Nanobody replacements against a Flavobacteriaceae lipocalin-like protein

A loop tryptophan, surrounded by nanobody side chains, is the landmark of this site on a lipocalin-like domain-containing protein from Flavobacteriaceae. All structures and binding outcomes here are computed, not measured.

Target: MKKILLTSVLLTLLYTSGFSQTLNTETLCKKWYLEKYEVMWVDYEPEEKEKNDYMLLKSDMTYMGLDEGIKTAGKWTFNTEKNYFTMFNDKGEAINFFIDKLSMNKMVLNIDIKEMDGVDIHYTTKE

Starting nanobody: QVQLVESGGGLVQAGGSLKVSCAASGRTFGIRTLAWFRQAPGKEREFVSGISRSGSTLYADSVKGRFTISRDNTKNTVSLQMDSLKPEDTAVYYCAAKPSRTEYTLNIGNDEYWGQGTQVTVSS

Predicted complex (target, then binder):
Amino acid sequence: MKKILLTSVLLTLLYTSGFSQTLNTETLCKKWYLEKYEVMWVDYEPEEKEKNDYMLLKSDMTYMGLDEGIKTAGKWTFNTEKNYFTMFNDKGEAINFFIDKLSMNKMVLNIDIKEMDGVDIHYTTKE
Amino acid sequence: QVQLVESGGGLVQAGGSLKVSCAASGRTFGIRTLAWFRQAPGKEREFVSGISRSGSTLYADSVKGRFTISRDNTKNTVSLQMDSLKPEDTAVYYCAAKPSRTEYTLNIGNDEYWGQGTQVTVSS
């Protein structure tokens, strides 16, 4: 009993310690290429017009990218407590991107709009 | 943590119907997506059906029109009504859940929850 409980506590502590990652602007400041959409565990390839889409988050809190092949640019902010970033277009309209996963070369986002319910968007640093 | 428990599996004859259910417990607030997968002996696990928090549904082609997924967000349950069952539907059926966004800081690579499965056997 006591050894089992100690083992469980140790596994919990090691898990949280061993997987601690920094979610800050430096971690996000990369060029992220659209890899795929995931709708309820089912993967869909980007459409032809989206195949070169990317977002580049810069440390000066500006961004640039492609959206269906159309160049985009603006400012972004990051909420470290709730782990989402916001991109603002030149009209001041805002879109929140919630981070589900983040690693050195992968990022998984979902967008807080009705039409994207159940959709995860996968990005990679590799073209 | 989320725990998923399936129930309702069993033996039915071809052409029959069966309902499997999955109860979610633990830190269930904000579960975005619930789904059913199945795995037949010697085959890889395959997607059967999914349902979003808002009720949007997706079905594998092999079950579309025969299976109906439903979700009760108050009870944190997901169910799969399986009609017009065929022997090729024989499998272990697994419930799966995607975690809440508020907990994504430590779950890289282990961000999905799975039940232990319930056996569905369709005799010819």

Numbering is sequential along each chain rather than by an antibody scheme. The tryptophan, target Trp41, initially meets binder Thr33, Ala35, Phe37, Ala96, Lys98 and Glu112. Nearby, binder Arg32 and Lys98 form salt bridges with target Asp120. Every replacement is made in the running best, at first the starting nanobody, and judged against it.

Trial 1. p.Thr105Tyr is predicted to be tolerated, and the running best stands. Either CDR3 side chain only grazes target Asn83, so the added ring apparently finds little to engage.

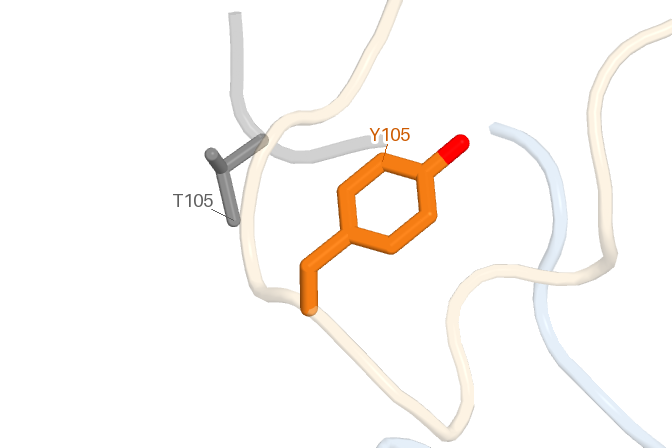
p.Thr105Tyr with the old binder overlaid on the new pose, old side chain gray and new orange; target residues, blue in other close-ups, are too distant to draw. In every panel, a dashed line is a polar contact in that particular model; the text follows the consensus of the predictions, so the two can differ.

Trial 2. p.Ala35Pro/p.Leu106Ser gives a poorer predicted binder and is dropped. Binder Ala35 in CDR1 rests against target Trp41, while Leu106 in CDR3 skims target Ser20. The variant cannot be placed reliably. Proline may disturb the backbone beside the tryptophan, but the replacements cannot be judged separately.

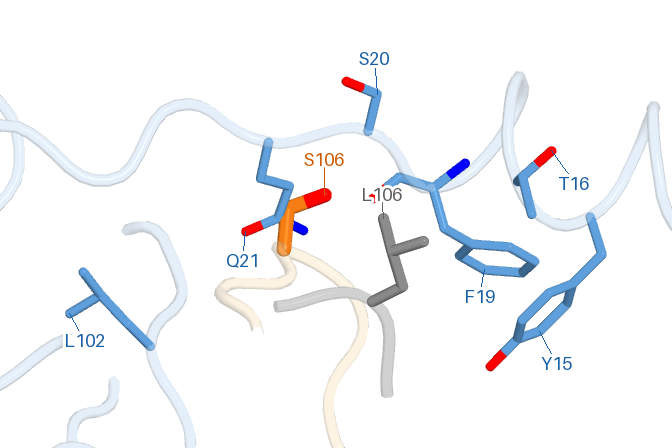
p.Leu106Ser overlaid on the earlier pose, with target residues including Phe19, Ser20 and Gln21.

Trial 3. p.Thr33Ile is predicted to be strongly advantageous and becomes the running best. This CDR1 position keeps its contacts with target Met40 and Trp41 and now reaches Gly118. Binder Arg32 also gains a hydrogen bond to the backbone of target Asp117. Isoleucine is branched like threonine but larger and nonpolar, which probably suits these hydrophobic neighbours.

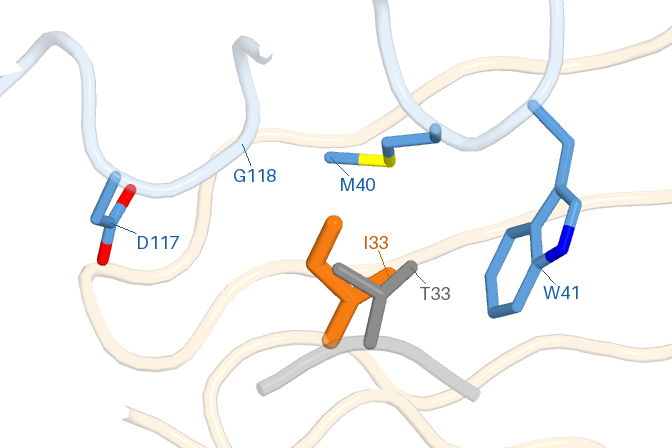
p.Thr33Ile with target Met40, Trp41, Asp117 and Gly118.

Trial 4. p.Asn107Asp leaves predicted binding essentially unchanged and is not kept. Neither side chain maintains contact with the target, so the new CDR3 charge seems to have no partner.

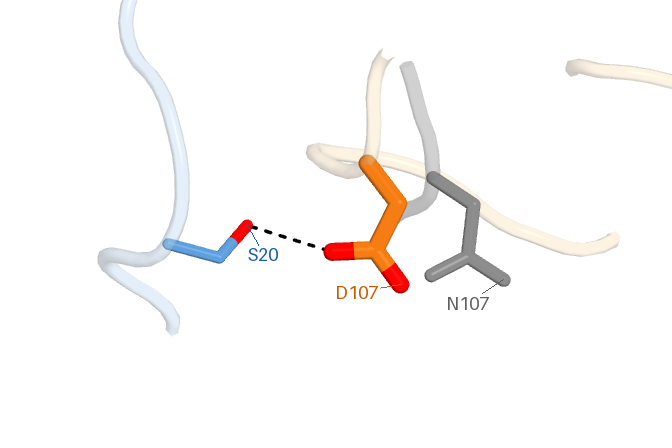
p.Asn107Asp with target Ser20.

Trial 5. p.Ser100Arg/p.Asp111Asn is predicted to bind better, and both CDR3 replacements join the running best. Binder Ser100 has no lasting contact, whereas arginine lies against target Phe98 and hydrogen-bonds to Asn110. Binder Asp111 sits near the like charge of target Asp100, and asparagine turns that likely repulsion into a hydrogen bond. The pose shifts, and binder Arg101 gives up target Phe98. Either replacement, or both, could account for the gain.

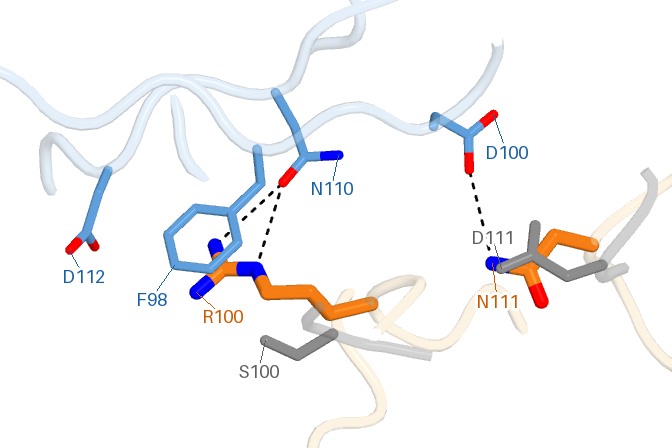
p.Ser100Arg/p.Asp111Asn with target Phe98, Asp100, Asn110 and Asp112.

Trial 6. p.Ile51Trp/p.Leu106Tyr is predicted to be severely damaging and is discarded. In the running best, binder Ile51 in CDR2 brushes target Met40, and binder Leu106 leans on target Thr27. No dependable pose emerges for the variant. Either aromatic ring might be too bulky, but there are no new contacts to show this.

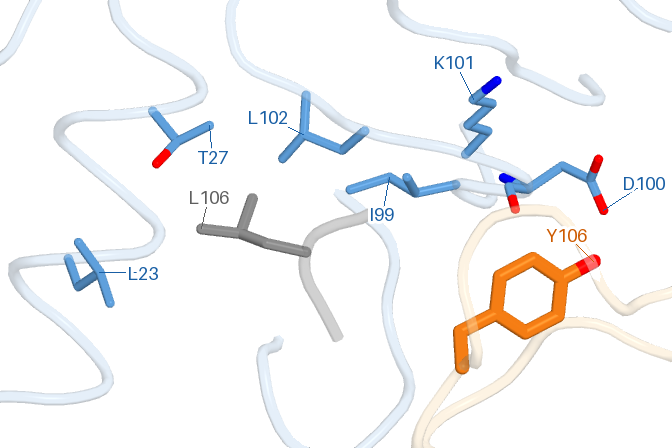
p.Leu106Tyr overlaid on the earlier pose, with target residues including Leu23, Thr27 and Leu102.

Trial 7. p.Tyr104Thr is predicted to be tolerated, without displacing the running best. The CDR3 tyrosine lies against target Asn24, Asn83 and Leu102, while threonine meets Thr80 instead. The ring's contacts therefore look dispensable.

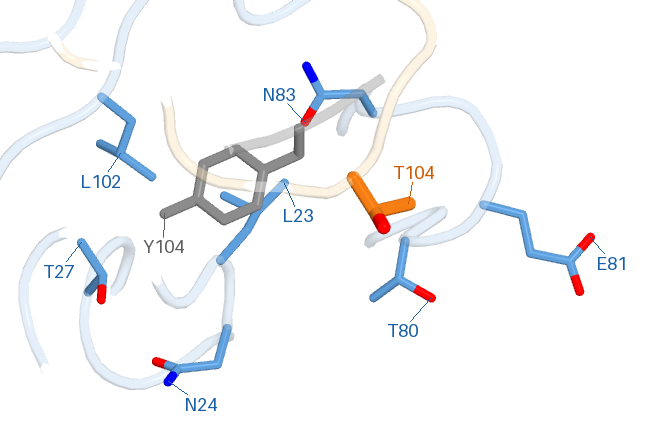
p.Tyr104Thr with target residues including Asn24, Thr80, Asn83 and Leu102.

Trial 8. p.Arg101Asn/p.Glu112Val, both in CDR3, is predicted to bind worse and is set aside. Binder Asn101 preserves arginine's hydrogen bond to the backbone of target Asp100, though not its positive charge. Binder Val112 still touches target Trp41 but cannot make glutamate's hydrogen bond, and binder Ala96 loses the tryptophan too. Poorer contact with that ring is a plausible cause, although neither replacement is isolated.

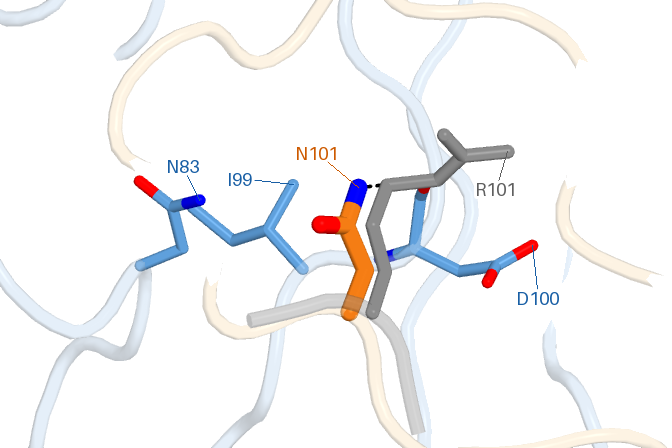
p.Arg101Asn with target Asn83, Ile99 and Asp100.

Trial 9. p.Ser56Leu makes no appreciable difference to predicted binding, so the serine stays. In CDR2 it skims target Met40 and Asp117, whereas leucine rests against Glu115. A nonpolar side chain presumably gains little from this charged neighbour.

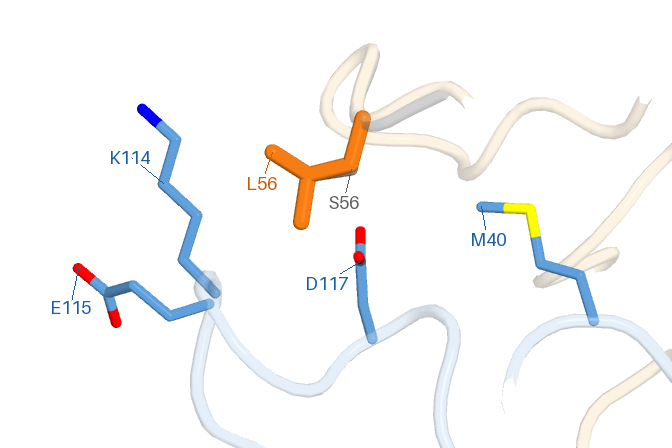
p.Ser56Leu with target Met40, Lys114, Glu115 and Asp117.

Trial 10. p.Ala97Asp/p.Arg100Phe is a much poorer predicted binder and goes no further. Both positions lie in CDR3. Binder Phe100 holds neither of arginine's partners, target Phe98 and Asn110, while Asp97, like alanine, only grazes target Trp41. Losing arginine's reach and hydrogen bonding may explain the result, but the aspartate could also disturb the base of the loop.

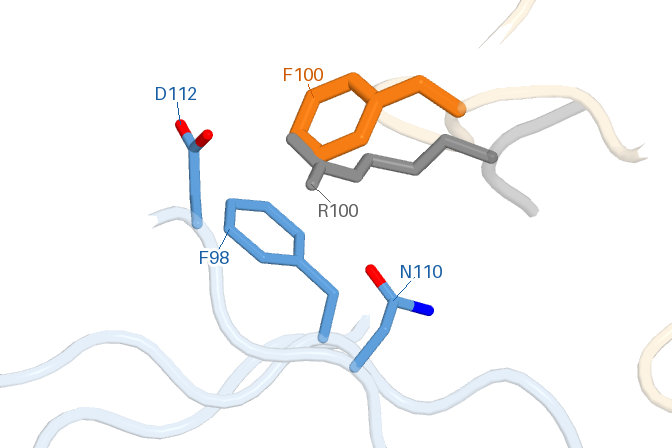
p.Arg100Phe with target Phe98, Asn110 and Asp112.

Trial 11. p.Thr102Ile/p.Leu106Pro is predicted to be tolerated but is not carried forward. Binder position 102 stays marginal to target Glu81, Lys82 and Asn83. Proline gives up leucine's contact with target Thr27, while binder Tyr104 gains a hydrogen bond to target Asn24. This CDR3 stretch seems adaptable, and Leu106 is apparently not essential.

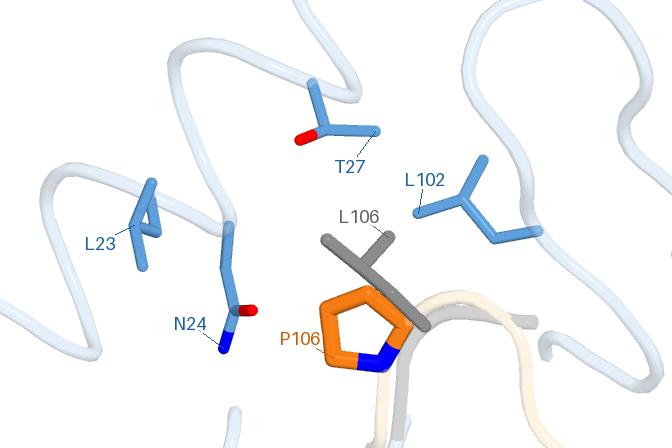
p.Leu106Pro with target Leu23, Asn24, Thr27 and Leu102.

Trial 12. With p.Ala35Ile, the nanobody is predicted to bind much worse, and alanine is retained. Isoleucine touches target Met40 as well as Trp41, and binder Trp114 also reaches the tryptophan, but binder Glu112 loses its hydrogen bond to that ring. The extra bulk probably unsettles a snug fit, outweighing the added contacts.

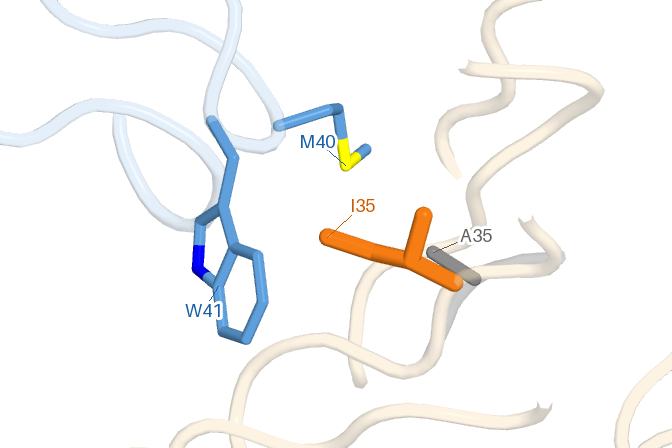
p.Ala35Ile with target Met40 and Trp41.

Trial 13. p.Arg32Lys is predicted to be highly damaging and is rejected. The CDR1 arginine contacts target Asn110, hydrogen-bonds to the Val119 backbone and forms a salt bridge with Asp120. With lysine, the complex cannot be modelled convincingly. Charge is conserved, so arginine's longer reach and broad, hydrogen-bonding guanidinium group are likely what matter.

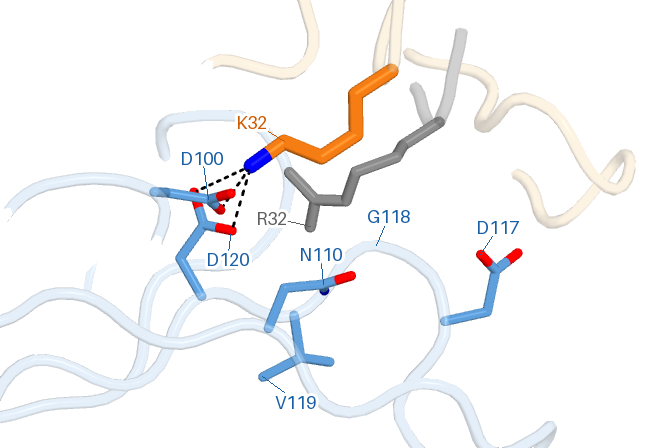
p.Arg32Lys overlaid with target residues including Asn110, Val119 and Asp120.

Trial 14. p.Ala97Tyr/p.Tyr104Arg, in CDR3, yields a poorer predicted binder and is not adopted. Binder Tyr97 remains peripheral to target Trp41, Arg104 only brushes the patch around target Asn24 and Asn83, and binder Glu112 leaves the tryptophan altogether. Since position 104 accepts threonine, bulk at 97 is a reasonable suspect, though arginine may carry its own cost.

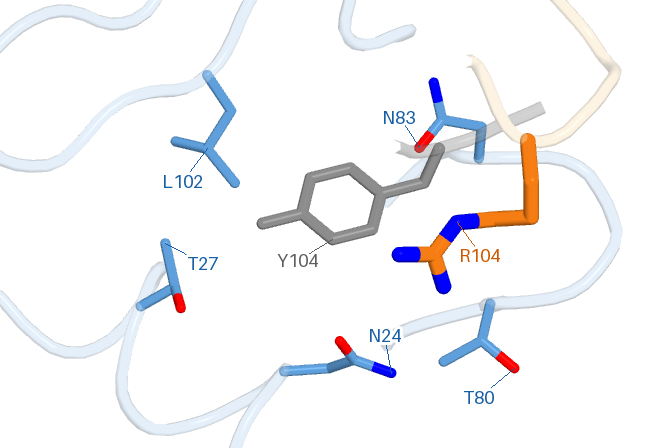
p.Tyr104Arg with target residues including Asn24, Thr80 and Asn83.

Trial 15. p.Leu58Phe/p.Leu106Ile is predicted to bind worse, leaving the running best in place. In CDR2, phenylalanine keeps leucine's contacts with target Val39 and Met40 but loses Val42, as does binder framework residue Phe47. Binder Ile106 slips off target Thr27, and the pose shifts. Because position 106 accepts proline in another pairing, the ring at 58 seems the likelier cause, though it is not tested alone.

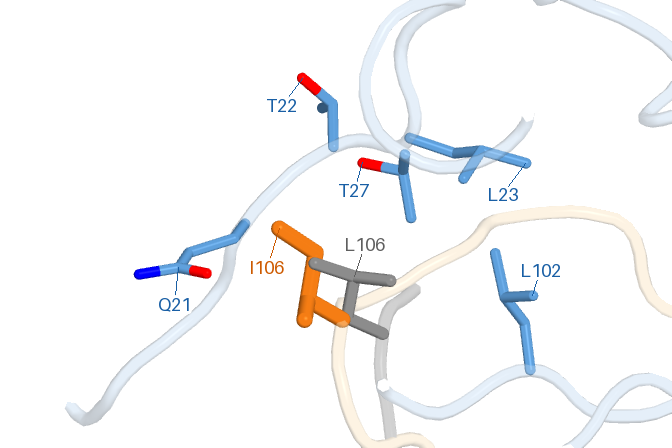
p.Leu106Ile with target residues including Gln21, Thr27 and Leu102.

The best design overall is p.Thr33Ile/p.Ser100Arg/p.Asp111Asn. It is predicted to bind much better than the starting nanobody, with moderate confidence in the modelled interface.

Final nanobody: QVQLVESGGGLVQAGGSLKVSCAASGRTFGIRILAWFRQAPGKEREFVSGISRSGSTLYADSVKGRFTISRDNTKNTVSLQMDSLKPEDTAVYYCAAKPRRTEYTLNIGNNEYWGQGTQVTVSS

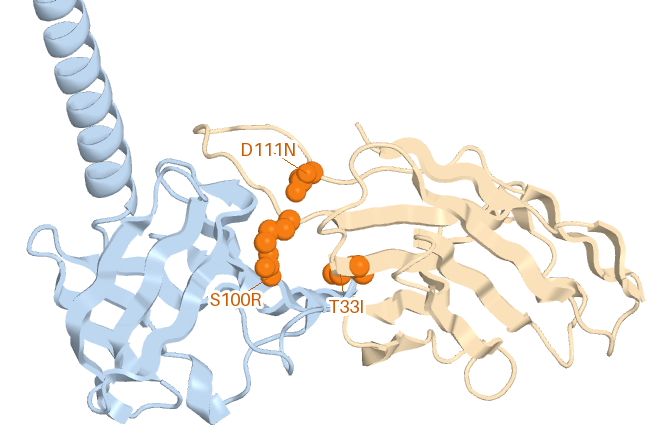
The final complex, target pale blue and binder pale orange, with side chains that differ from the start as orange spheres.

The predictions favor a close, largely nonpolar fit around target Met40, Trp41 and Val42. On the binder, that means isoleucine at 33, a small alanine at 35 and probably leucine at 58, with Glu112 hydrogen-bonding to the tryptophan. The acidic surroundings suit binder Arg32 at target Asp120 and, as a pair, binder Arg100 against target Phe98 and Asn110 with neutral Asn111 beside target Asp100. Binder Lys98 at target Glu38 and Asp120, and binder Ser52 and Ser54 at target Asp117, also contribute contacts but are untested.

The predictions most clearly disfavor added bulk at binder position 35 and lysine at 32. Paired replacements also suggest caution with large or charged residues at 97, aromatic residues at 51, 58 and 100, and loss of the hydrogen bond from 112. Binder positions 56, 102 and 104 to 107 each accept some change, with no predicted gain.